# Mutating a nanobody against myelin protein zero-like 1 like

The target is myelin protein zero-like 1 like from Percomorphaceae, possibly a single domain of it.

Target sequence: VTNAFPDTILSFLFSHQTVTGPACAITIYADSEVIVQNGTTAVLRCTFDSSEVVTKATSVSWTFQSNQPDSFGFILYFSDGKAYPGQEEFKHRVQFVGDINKKDASIQLSPAQFSDNGTFFCDVKNPPDVSGTQGRTELRVVQK

Starting nanobody, numbered sequentially along the chain: EVQLVESGGGLVQAGGSLRLSCVASGINLSRDYLAWYRQPPGNERDWVATIQGGKIFYADSVKGRFTVSRDNAKNTLYLQMNSLEPEDTATYYCWDMLRQIWGQGTLVTVSS

Folding the sequences together gives this model.
Amino acid sequence: VTNAFPDTILSFLFSHQTVTGPACAITIYADSEVIVQNGTTAVLRCTFDSSEVVTKATSVSWTFQSNQPDSFGFILYFSDGKAYPGQEEFKHRVQFVGDINKKDASIQLSPAQFSDNGTFFCDVKNPPDVSGTQGRTELRVVQK
Amino acid sequence: EVQLVESGGGLVQAGGSLRLSCVASGINLSRDYLAWYRQPPGNERDWVATIQGGKIFYADSVKGRFTVSRDNAKNTLYLQMNSLEPEDTATYYCWDMLRQIWGQGTLVTVSS
């Protein structure tokens, strides 16, 4: 044990750095699986926790990977109250239904189609909180 | 001033190629959250391609014909457009999605 002053300063610095956790981290919550009947509406939930308030710089990106190996999709990007559509096959079926001011970035997909079987990813940036694992939901579209 | 400026558009015959450039000034281009959109005459702005999460996503209508690339030393995003069709006629815009900065656009006209 070194003298109290150097150990105290070092302990304070380490404690200060570790107590706050990742100041730039965001936590995203999504259902692990959603099962819907073909032709009905799928709601893909995405909510988040962030130590920062929501601003006009807050953004949401939804992407898709079908169960087939070469099928990746960009669904939409949402920022400042506007949704910017991606791929045509989703453009007229997808709607941002969350309330970003309530930290809800959910979308709906209506009607759900068999081609939608796959994994949907929700990524949220709420500067300065921009690091975190994107939300992941497996969508299964089944016959009635 | 932070700007994105597209260039390289013009008139080209069907089956031809063009390379569009998007040069950033006042910022360094990020490696992520960059996009190309296009606006055909009289229509809404359509998605072309996005760089996000270490992946490049392409609209089905351009997949296999268009390629996004970048040159970090020149602070430039590129769109290589091959096998152009008249339906590709549009004003092409680059977009920094996180900063909400659009370029001014460059017109591509594909004649048959």
């Amino acid at each position: 044990v070194t003298n109290a002053f150097p150990d105290t300063i070092l302990s304070f610095l380490f404690s200060h750095q570790t107590v706050t956790g990742p100041a730039c981290a965001i936590t995203i919550y999504a259902d692990s699986e959603v099962i819907v009947q073909n032709g009905t509406t799928a709601v893909l939930r995405c909510t988040f926790d962030s130590s920062e308030v929501v601003t006009k710089a807050t953004s949401v990106s939804w992407t898709f990977q079908s169960n087939q190996p070469d099928s990746f999709g960009f669904i939409l990007y949402f920022s400042d109250g506007k949704a910017y559509p991606g791929q045509e096959e989703f453009k007229h079926r997808v709607q941002f239904v969350g309330d970003i001011n309530k930290k809800d970035a959910s979308i709906q997909l209506s009607p759900a189609q068999f081609s939608d079987n796959g994994t949907f990813f929700c990524d949220v940036k709420n500067p300065p909180d921009v690091s975190g694992t994107q939300g992941r939901t497996e969508l299964r579209v089944v016959q009635k | 001033e932070v700007q994105l400026v597209e260039s390289g558009g013009g008139l080209v015959q069907a089956g031809g190629s063009l390379r569009l450039s998007c040069v950033a000034s006042g910022i360094n281009l990020s490696r992520d959250y960059l996009a190309w959109y296009r606006q055909p005459p009289g229509n809404e702005r359509d998605w072309v391609a996005t760089i996000q999460g270490g992946k490049i996503f392409y609209a089905d209508s351009v997949k296999g014909r268009f390629t996004v690339s970048r040159d970090n030393a020149k602070n430039t995003l590129y769109l290589q457009m091959n096998s152009l069709e008249p339906e590709d006629t549009a004003t092409y815009y680059c977009w920094d999605m996180l900063r909400q900065i659009w370029g001014q656009g460059t017109l591509v006209t594909v004649s048959s």

All structures and outcomes here are computed predictions, and none has been tested in the lab.

## Step 1: Tyr33Arg

The binder's Tyr33, in CDR1, hydrogen-bonds to target Asp123 and rests against Lys125. With arginine there, the design ranks worse, and the starting sequence remains the working design.

Arg33 forms a salt bridge with the target's Asp123, hydrogen-bonds to Ser59 and contacts Tyr77, but it also brings its positive charge close to Lys125. That repulsion may outweigh the new attractions.

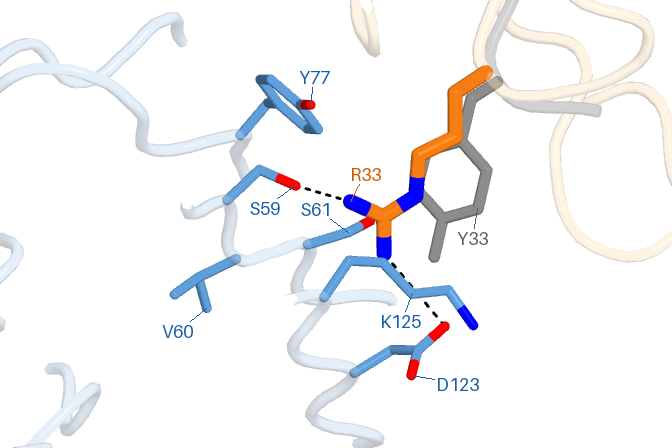
Tyr33Arg near target Ser59, Tyr77, Asp123 and Lys125, with the old side chain in gray, the new one in orange and target residues in blue. Only one of the repeated predictions is pictured each time, with dashes for its possible hydrogen bonds; the text goes by what most predictions agree on, which may be fewer bonds.

## Step 2: Gln52Met

In CDR2, the binder's Gln52 makes a hydrogen bond to target Ser61. Methionine is predicted to improve binding greatly, and it enters the working design.

Met52 gives up the hydrogen bond and lies against the target's Ser61 and Phe74. A flexible, nonpolar side chain probably suits this aromatic neighborhood better than an amide, which is costly to pull out of water.

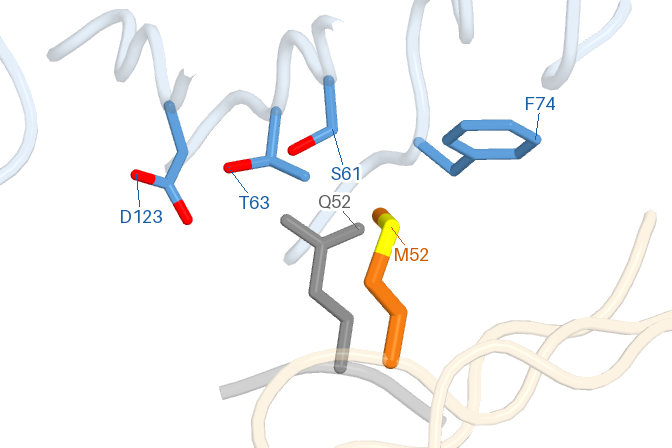
Gln52Met with target Ser61, Thr63, Phe74 and Asp123.

## Step 3: Thr50Asp

The binder's Thr50, also in CDR2, only grazes target Phe74. The aspartate variant ranks far worse and is dropped.

No reliable binding pose emerges, so there are no new contacts to read. A likely cause is the cost of burying a negative charge beside a nonpolar ring.

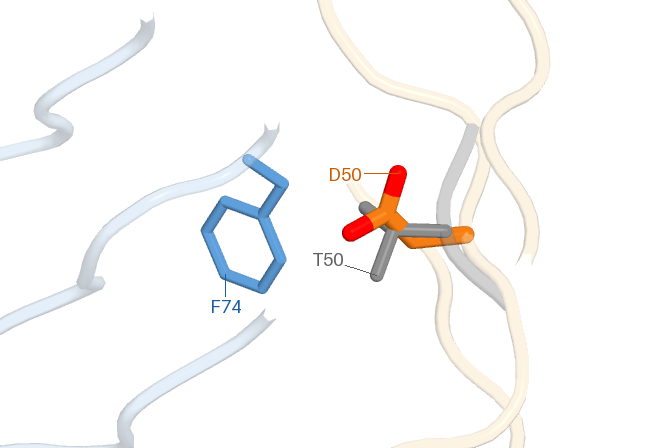
Thr50Asp beside target Phe74, with the variant superimposed on the earlier design's pose.

## Step 4: Tyr33Lys and Phe57Tyr

The binder's Tyr33 now contacts target Tyr77 and Lys125 and hydrogen-bonds to Asp123, while Phe57 in CDR2 covers target Phe72, Gly73 and Phe74. By the model, the double mutant is much less likely to bind, so neither mutation stays.

Tyr57 keeps the same partners. Lys33 loses the Asp123 bond and just brushes the target's Ser61 and Lys125. That makes lysine the more obvious suspect, although this step cannot separate the two.

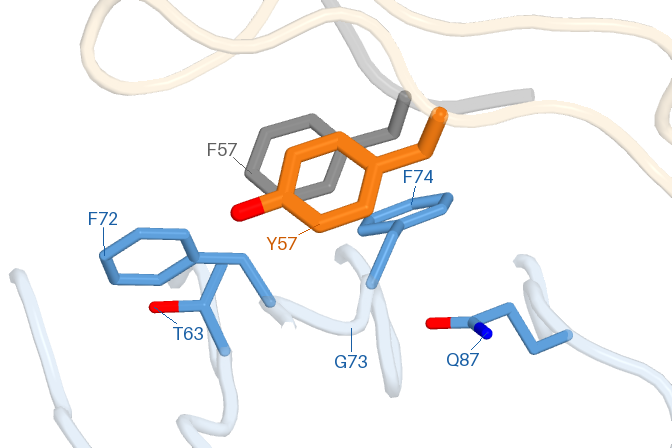
Phe57Tyr with target Thr63, Phe72, Gly73, Phe74 and Gln87.

## Step 5: Phe57Tyr and Met97Phe

The binder's Phe57 sits on the target's Phe72 to Phe74 stretch. Met97, in CDR3, leans on target Tyr77 and shares a backbone hydrogen bond with it. Together the mutations are predicted to impair binding severely, and both are discarded.

The model cannot place this variant with confidence. A rigid ring may not fit where methionine can bend, but the pairing leaves that uncertain.

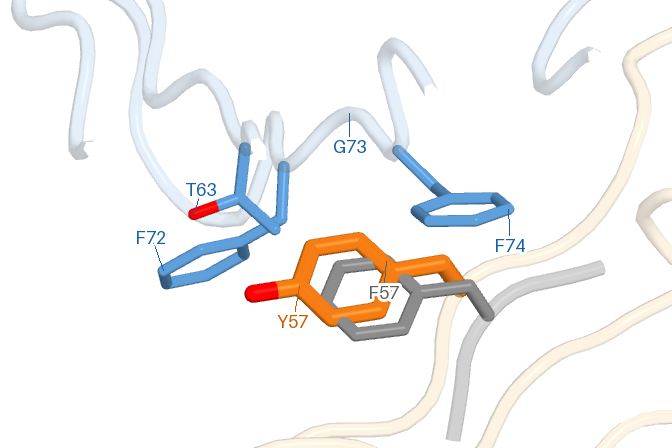
Phe57Tyr with target Thr63, Phe72, Gly73 and Phe74.

## Step 6: Phe57Met

This mutation replaces the binder ring that covers target Phe72, Gly73 and Phe74. The ranking hardly moves, and the working design keeps phenylalanine.

Met57 reaches all three residues, and the binder's framework Tyr37 gains a hydrogen bond to the backbone of target Pro85. The patch seems to need nonpolar cover without requiring an aromatic ring.

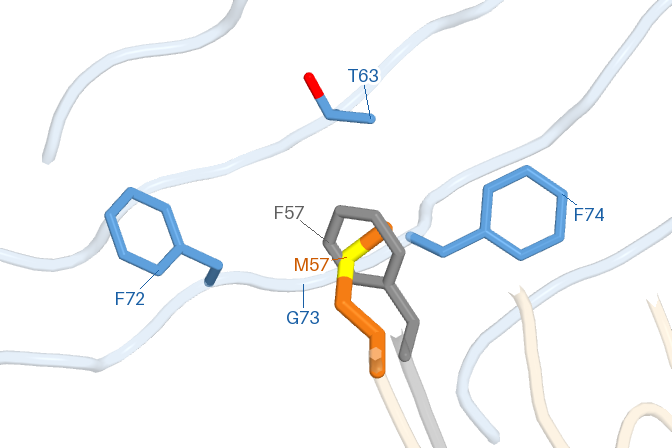
Phe57Met against target Thr63, Phe72, Gly73 and Phe74.

## Step 7: Trp95Leu

The binder's Trp95, in CDR3, touches both Tyr77 and Tyr84 of the target. Leucine ranks better and is carried forward.

Leu95 touches only Tyr77, and the neighbors adjust. Binder Tyr33 trades contact with target Tyr77 for packing on Asp123, binder Thr50 takes over from Met52 on target Phe74, and binder Tyr37 bonds to the target's Pro85 backbone. Leucine may let the surfaces settle together while still reaching Tyr77. The Pro85 bond is unlikely to be the whole reason, since it brought no clear gain in step 6.

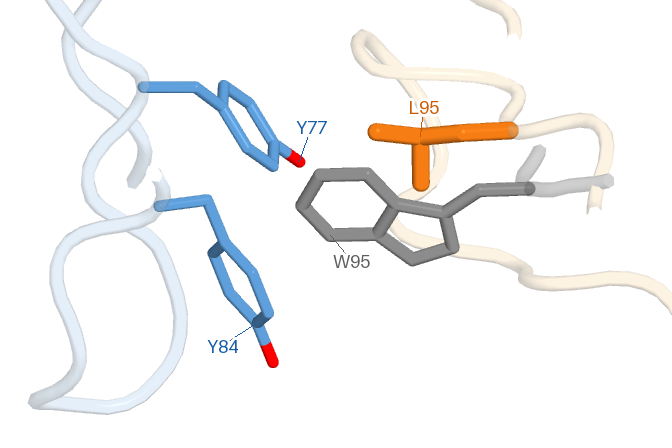
Trp95Leu with target Tyr77 and Tyr84.

## Step 8: Phe57Tyr

In the current working design, the binder's Phe57 contacts target Thr63 as well as Phe72, Gly73 and Phe74. Tyrosine leaves predicted binding essentially unchanged and is not adopted.

Tyr57 keeps all these contacts, and its hydroxyl finds no evident partner. This suggests that Tyr33Lys and Met97Phe drove the losses in steps 4 and 5, though those came before Leu95 was in place.

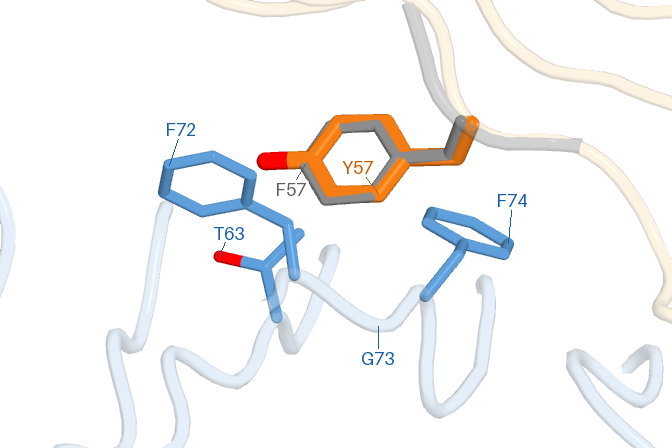
Phe57Tyr beside target Thr63, Phe72, Gly73 and Phe74.

## Step 9: Met97Ile

The binder's Met97 spans target Phe74 and Tyr77, with a backbone hydrogen bond to the latter. Isoleucine makes binding less likely by the model, so methionine stays.

Ile97 holds only Phe74, and the binder shifts position. Its Tyr33 leaves target Asp123 and Lys125 for Thr63, while its Tyr37 and Arg45 pick up target Phe74 and Tyr84, respectively. Bridging the two target rings probably takes a long, unbranched side chain, which would also fit the result with phenylalanine.

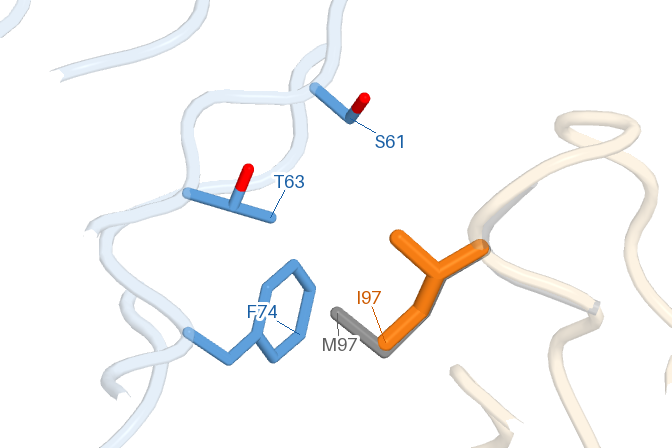
Met97Ile with target Ser61, Thr63 and Phe74, the old binder superimposed on the new pose.

## Step 10: Leu98Ile

The binder's Leu98, in CDR3, rests on target Lys125 and Val130. The isoleucine variant ranks about level with the working design, which is left as it is.

Ile98 loses Val130 and makes only slight contact with Lys125. The exact fit apparently matters little when the side chain stays similarly large and nonpolar.

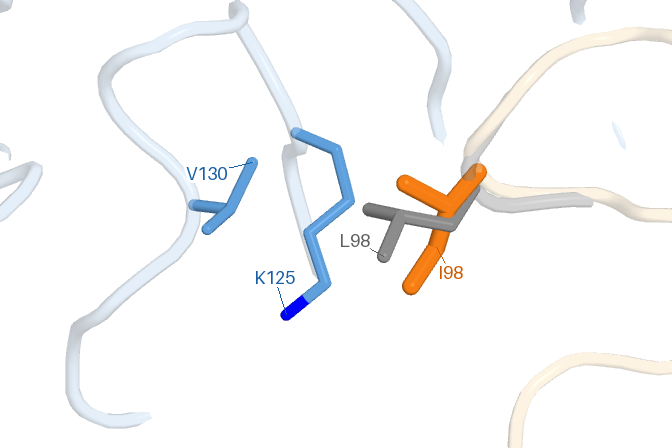
Leu98Ile near target Lys125 and Val130.

## Step 11: Tyr33Gln and Lys55Arg

The binder's Tyr33 both packs against and hydrogen-bonds to target Asp123 and Lys125, while Lys55 in CDR2 lies on target Phe72. The pair makes no real difference to predicted binding and is not kept.

Gln33 retains only the hydrogen bond to Asp123, and Arg55 still lies on Phe72. An uncharged hydrogen-bond donor may be enough at position 33, although one mutation could be masking the other.

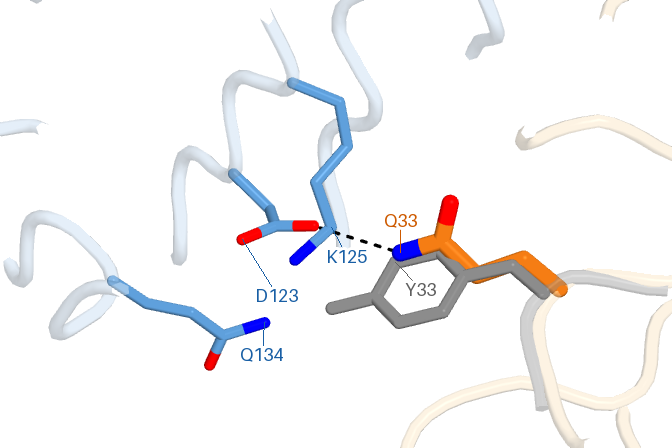
Tyr33Gln with target Asp123, Lys125 and Gln134.

## Step 12: Lys55Gly and Phe57Trp

Both binder residues touch target Phe72, and Phe57 also reaches Thr63, Gly73 and Phe74. This combination ranks worse and is set aside.

Gly55 has no lasting contact, and Trp57 touches only Phe72. The binder's Met52 moves from target Thr63 and Asp123 to Phe74, which binder Thr50 loses. The cause could be the missing side chain at 55, an indole too bulky to settle at 57, or both.

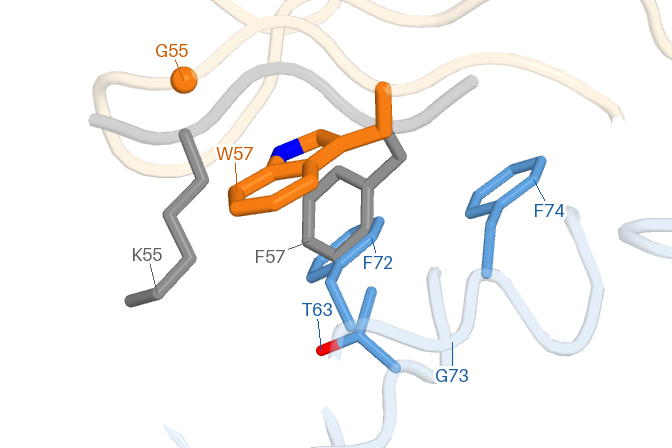
Lys55Gly and Phe57Trp with target Thr63, Phe72, Gly73 and Phe74.

## Step 13: Leu95Phe

The binder's Leu95 rests against target Tyr77. Predicted binding suffers badly with phenylalanine, and leucine is retained.

Phe95 contacts target Tyr84 instead. Binder Tyr33 stops packing on target Asp123, binder Thr50 leaves target Phe74, and binder Met52 swaps target Thr63 for Phe74. Size alone cannot explain the loss, because the larger tryptophan did better. Reaching Tyr77, as both tryptophan and leucine do, looks more important.

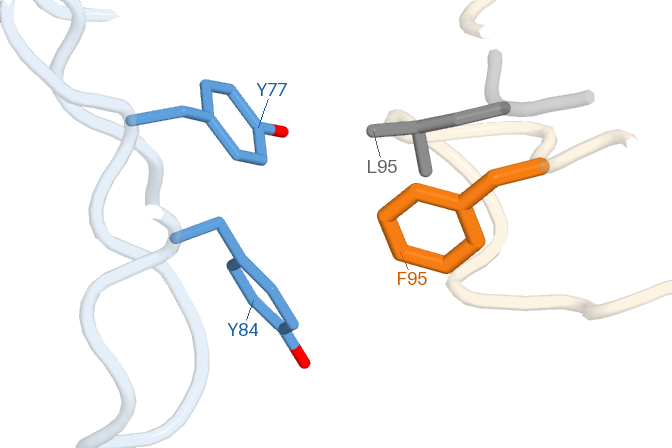
Leu95Phe with target Tyr77 and Tyr84.

## Step 14: Leu98Ser

Serine replaces the binder leucine that contacts target Lys125 and Val130. The model finds this variant less likely to bind, so Leu98 remains.

Ser98 still touches Lys125, but binder Met52 loses target Asp123, and binder Gln100 loses target Ser59 and its bond to the Thr58 backbone. Isoleucine gave up Val130 without a clear penalty, so the likelier explanation is that nonpolar bulk here helps position the neighboring residues.

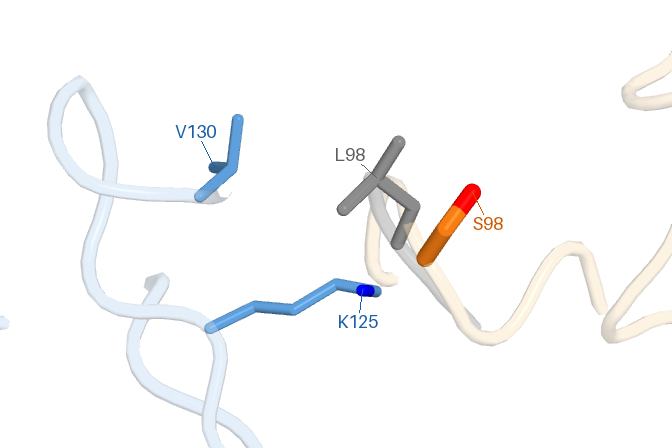
Leu98Ser near target Lys125 and Val130.

## Step 15: Tyr33Pro

The binder's Tyr33 supplies hydrogen bonds and packing to target Asp123 and Lys125. Proline ranks far below the working design and is not kept.

Pro33 makes no stable contact with the target, and binder Met52 slips from target Asp123 to Phe74. Proline cannot donate the hydrogen bond that tyrosine and glutamine give Asp123, and it may also distort the binder's backbone.

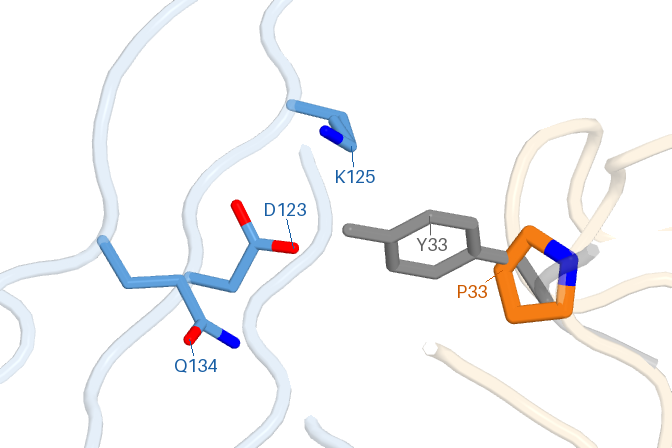
Tyr33Pro with target Asp123, Lys125 and Gln134.

## Step 16: Leu95Ala

This mutation shortens the binder side chain that meets target Tyr77. Alanine is predicted to impair binding sharply, and the working design stays the same.

Ala95 no longer holds on to the target, and the pose shifts. The binder's Tyr33, Thr50 and Met52 lose packing against target Asp123, Phe74 and Ser61, respectively. As with phenylalanine, losing Tyr77 seems to unsettle the wider interface.

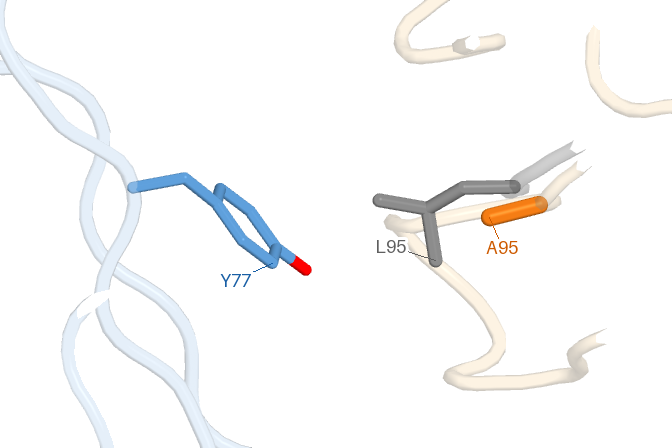
Leu95Ala with target Tyr77.

## Step 17: Lys55Arg and Gln100Ser

The binder's Lys55 lies on target Phe72. Gln100, in CDR3, hydrogen-bonds to the target's Ser79 and the backbone of Lys56 and Thr58, and contacts Ala57, Ser59 and Ser79. The double mutant ranks better and becomes the working design.

Arg55 stays on Phe72. Ser100 gives up the backbone bonds, keeps Ala57 and Ser79, and adds a hydrogen bond to target Tyr77. In the framework, binder Arg45 gains contact with target Tyr84, while binder Asp46 comes near the like charge of target Glu88. A short hydroxyl side chain may fit well between Tyr77 and Ser79, but neither mutation was tried alone, so the credit belongs to the pair.

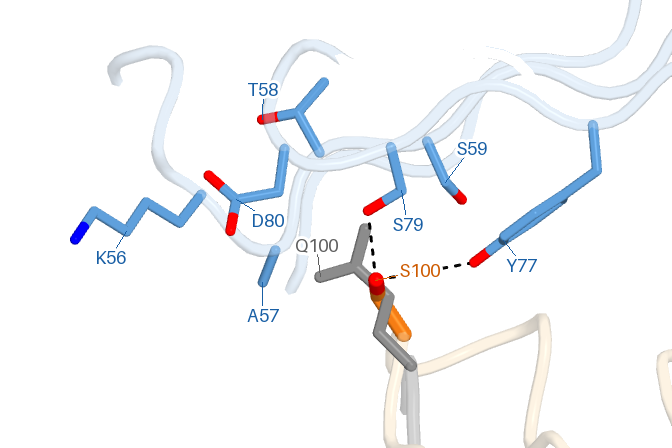
Gln100Ser with target Lys56, Ala57, Thr58, Ser59, Tyr77, Ser79 and Asp80.

## The best design

The best design carries Gln52Met, Lys55Arg, Trp95Leu and Gln100Ser. It ranks far better than the starting nanobody, and its interface is predicted with confidence.

Final sequence: EVQLVESGGGLVQAGGSLRLSCVASGINLSRDYLAWYRQPPGNERDWVATIMGGRIFYADSVKGRFTVSRDNAKNTLYLQMNSLEPEDTATYYCLDMLRSIWGQGTLVTVSS

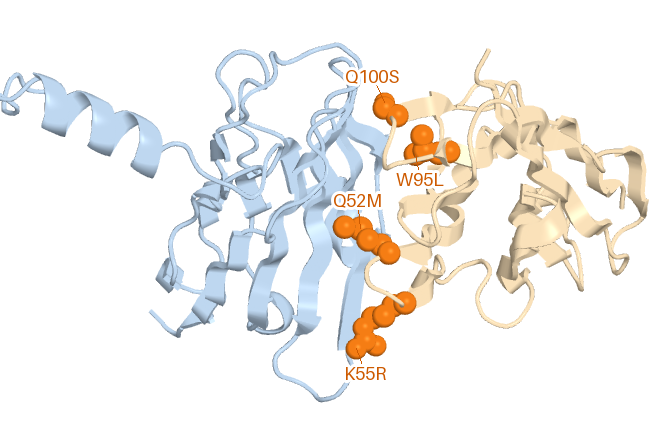
The whole final complex, with the target in pale blue, the binder in pale orange and side chains that differ from the start as orange spheres.

## What this target wants from a binder

The predictions favor nonpolar cover over the target's strand surface around Ser61, Thr63, Phe72 and Phe74. Methionine at binder position 52 gives the largest gain. Position 57 accepts phenylalanine, tyrosine or methionine, and position 50 does better with threonine than with a negative charge.

Target Tyr77 appears to be the key anchor. It is best served by leucine at binder position 95 and flexible methionine at 97. Serine at 100 also bonds to it, and is favored together with arginine at 55.

Around target Asp123 and Lys125, the model prefers an uncharged hydrogen-bond donor at binder position 33 and leucine or isoleucine at 98. The binder's framework residues Tyr37, Arg45, Asp46, Trp47 and Trp102 cover the target from Tyr84 to Lys91, including a salt bridge from Asp46 to Lys91, but their importance was not tested.

On the binder, the predictions argue against a positive charge or proline at 33, aspartate at 50, glycine at 55 combined with tryptophan at 57, serine at 98, and any side chain at 95 or 97 that lets go of target Tyr77.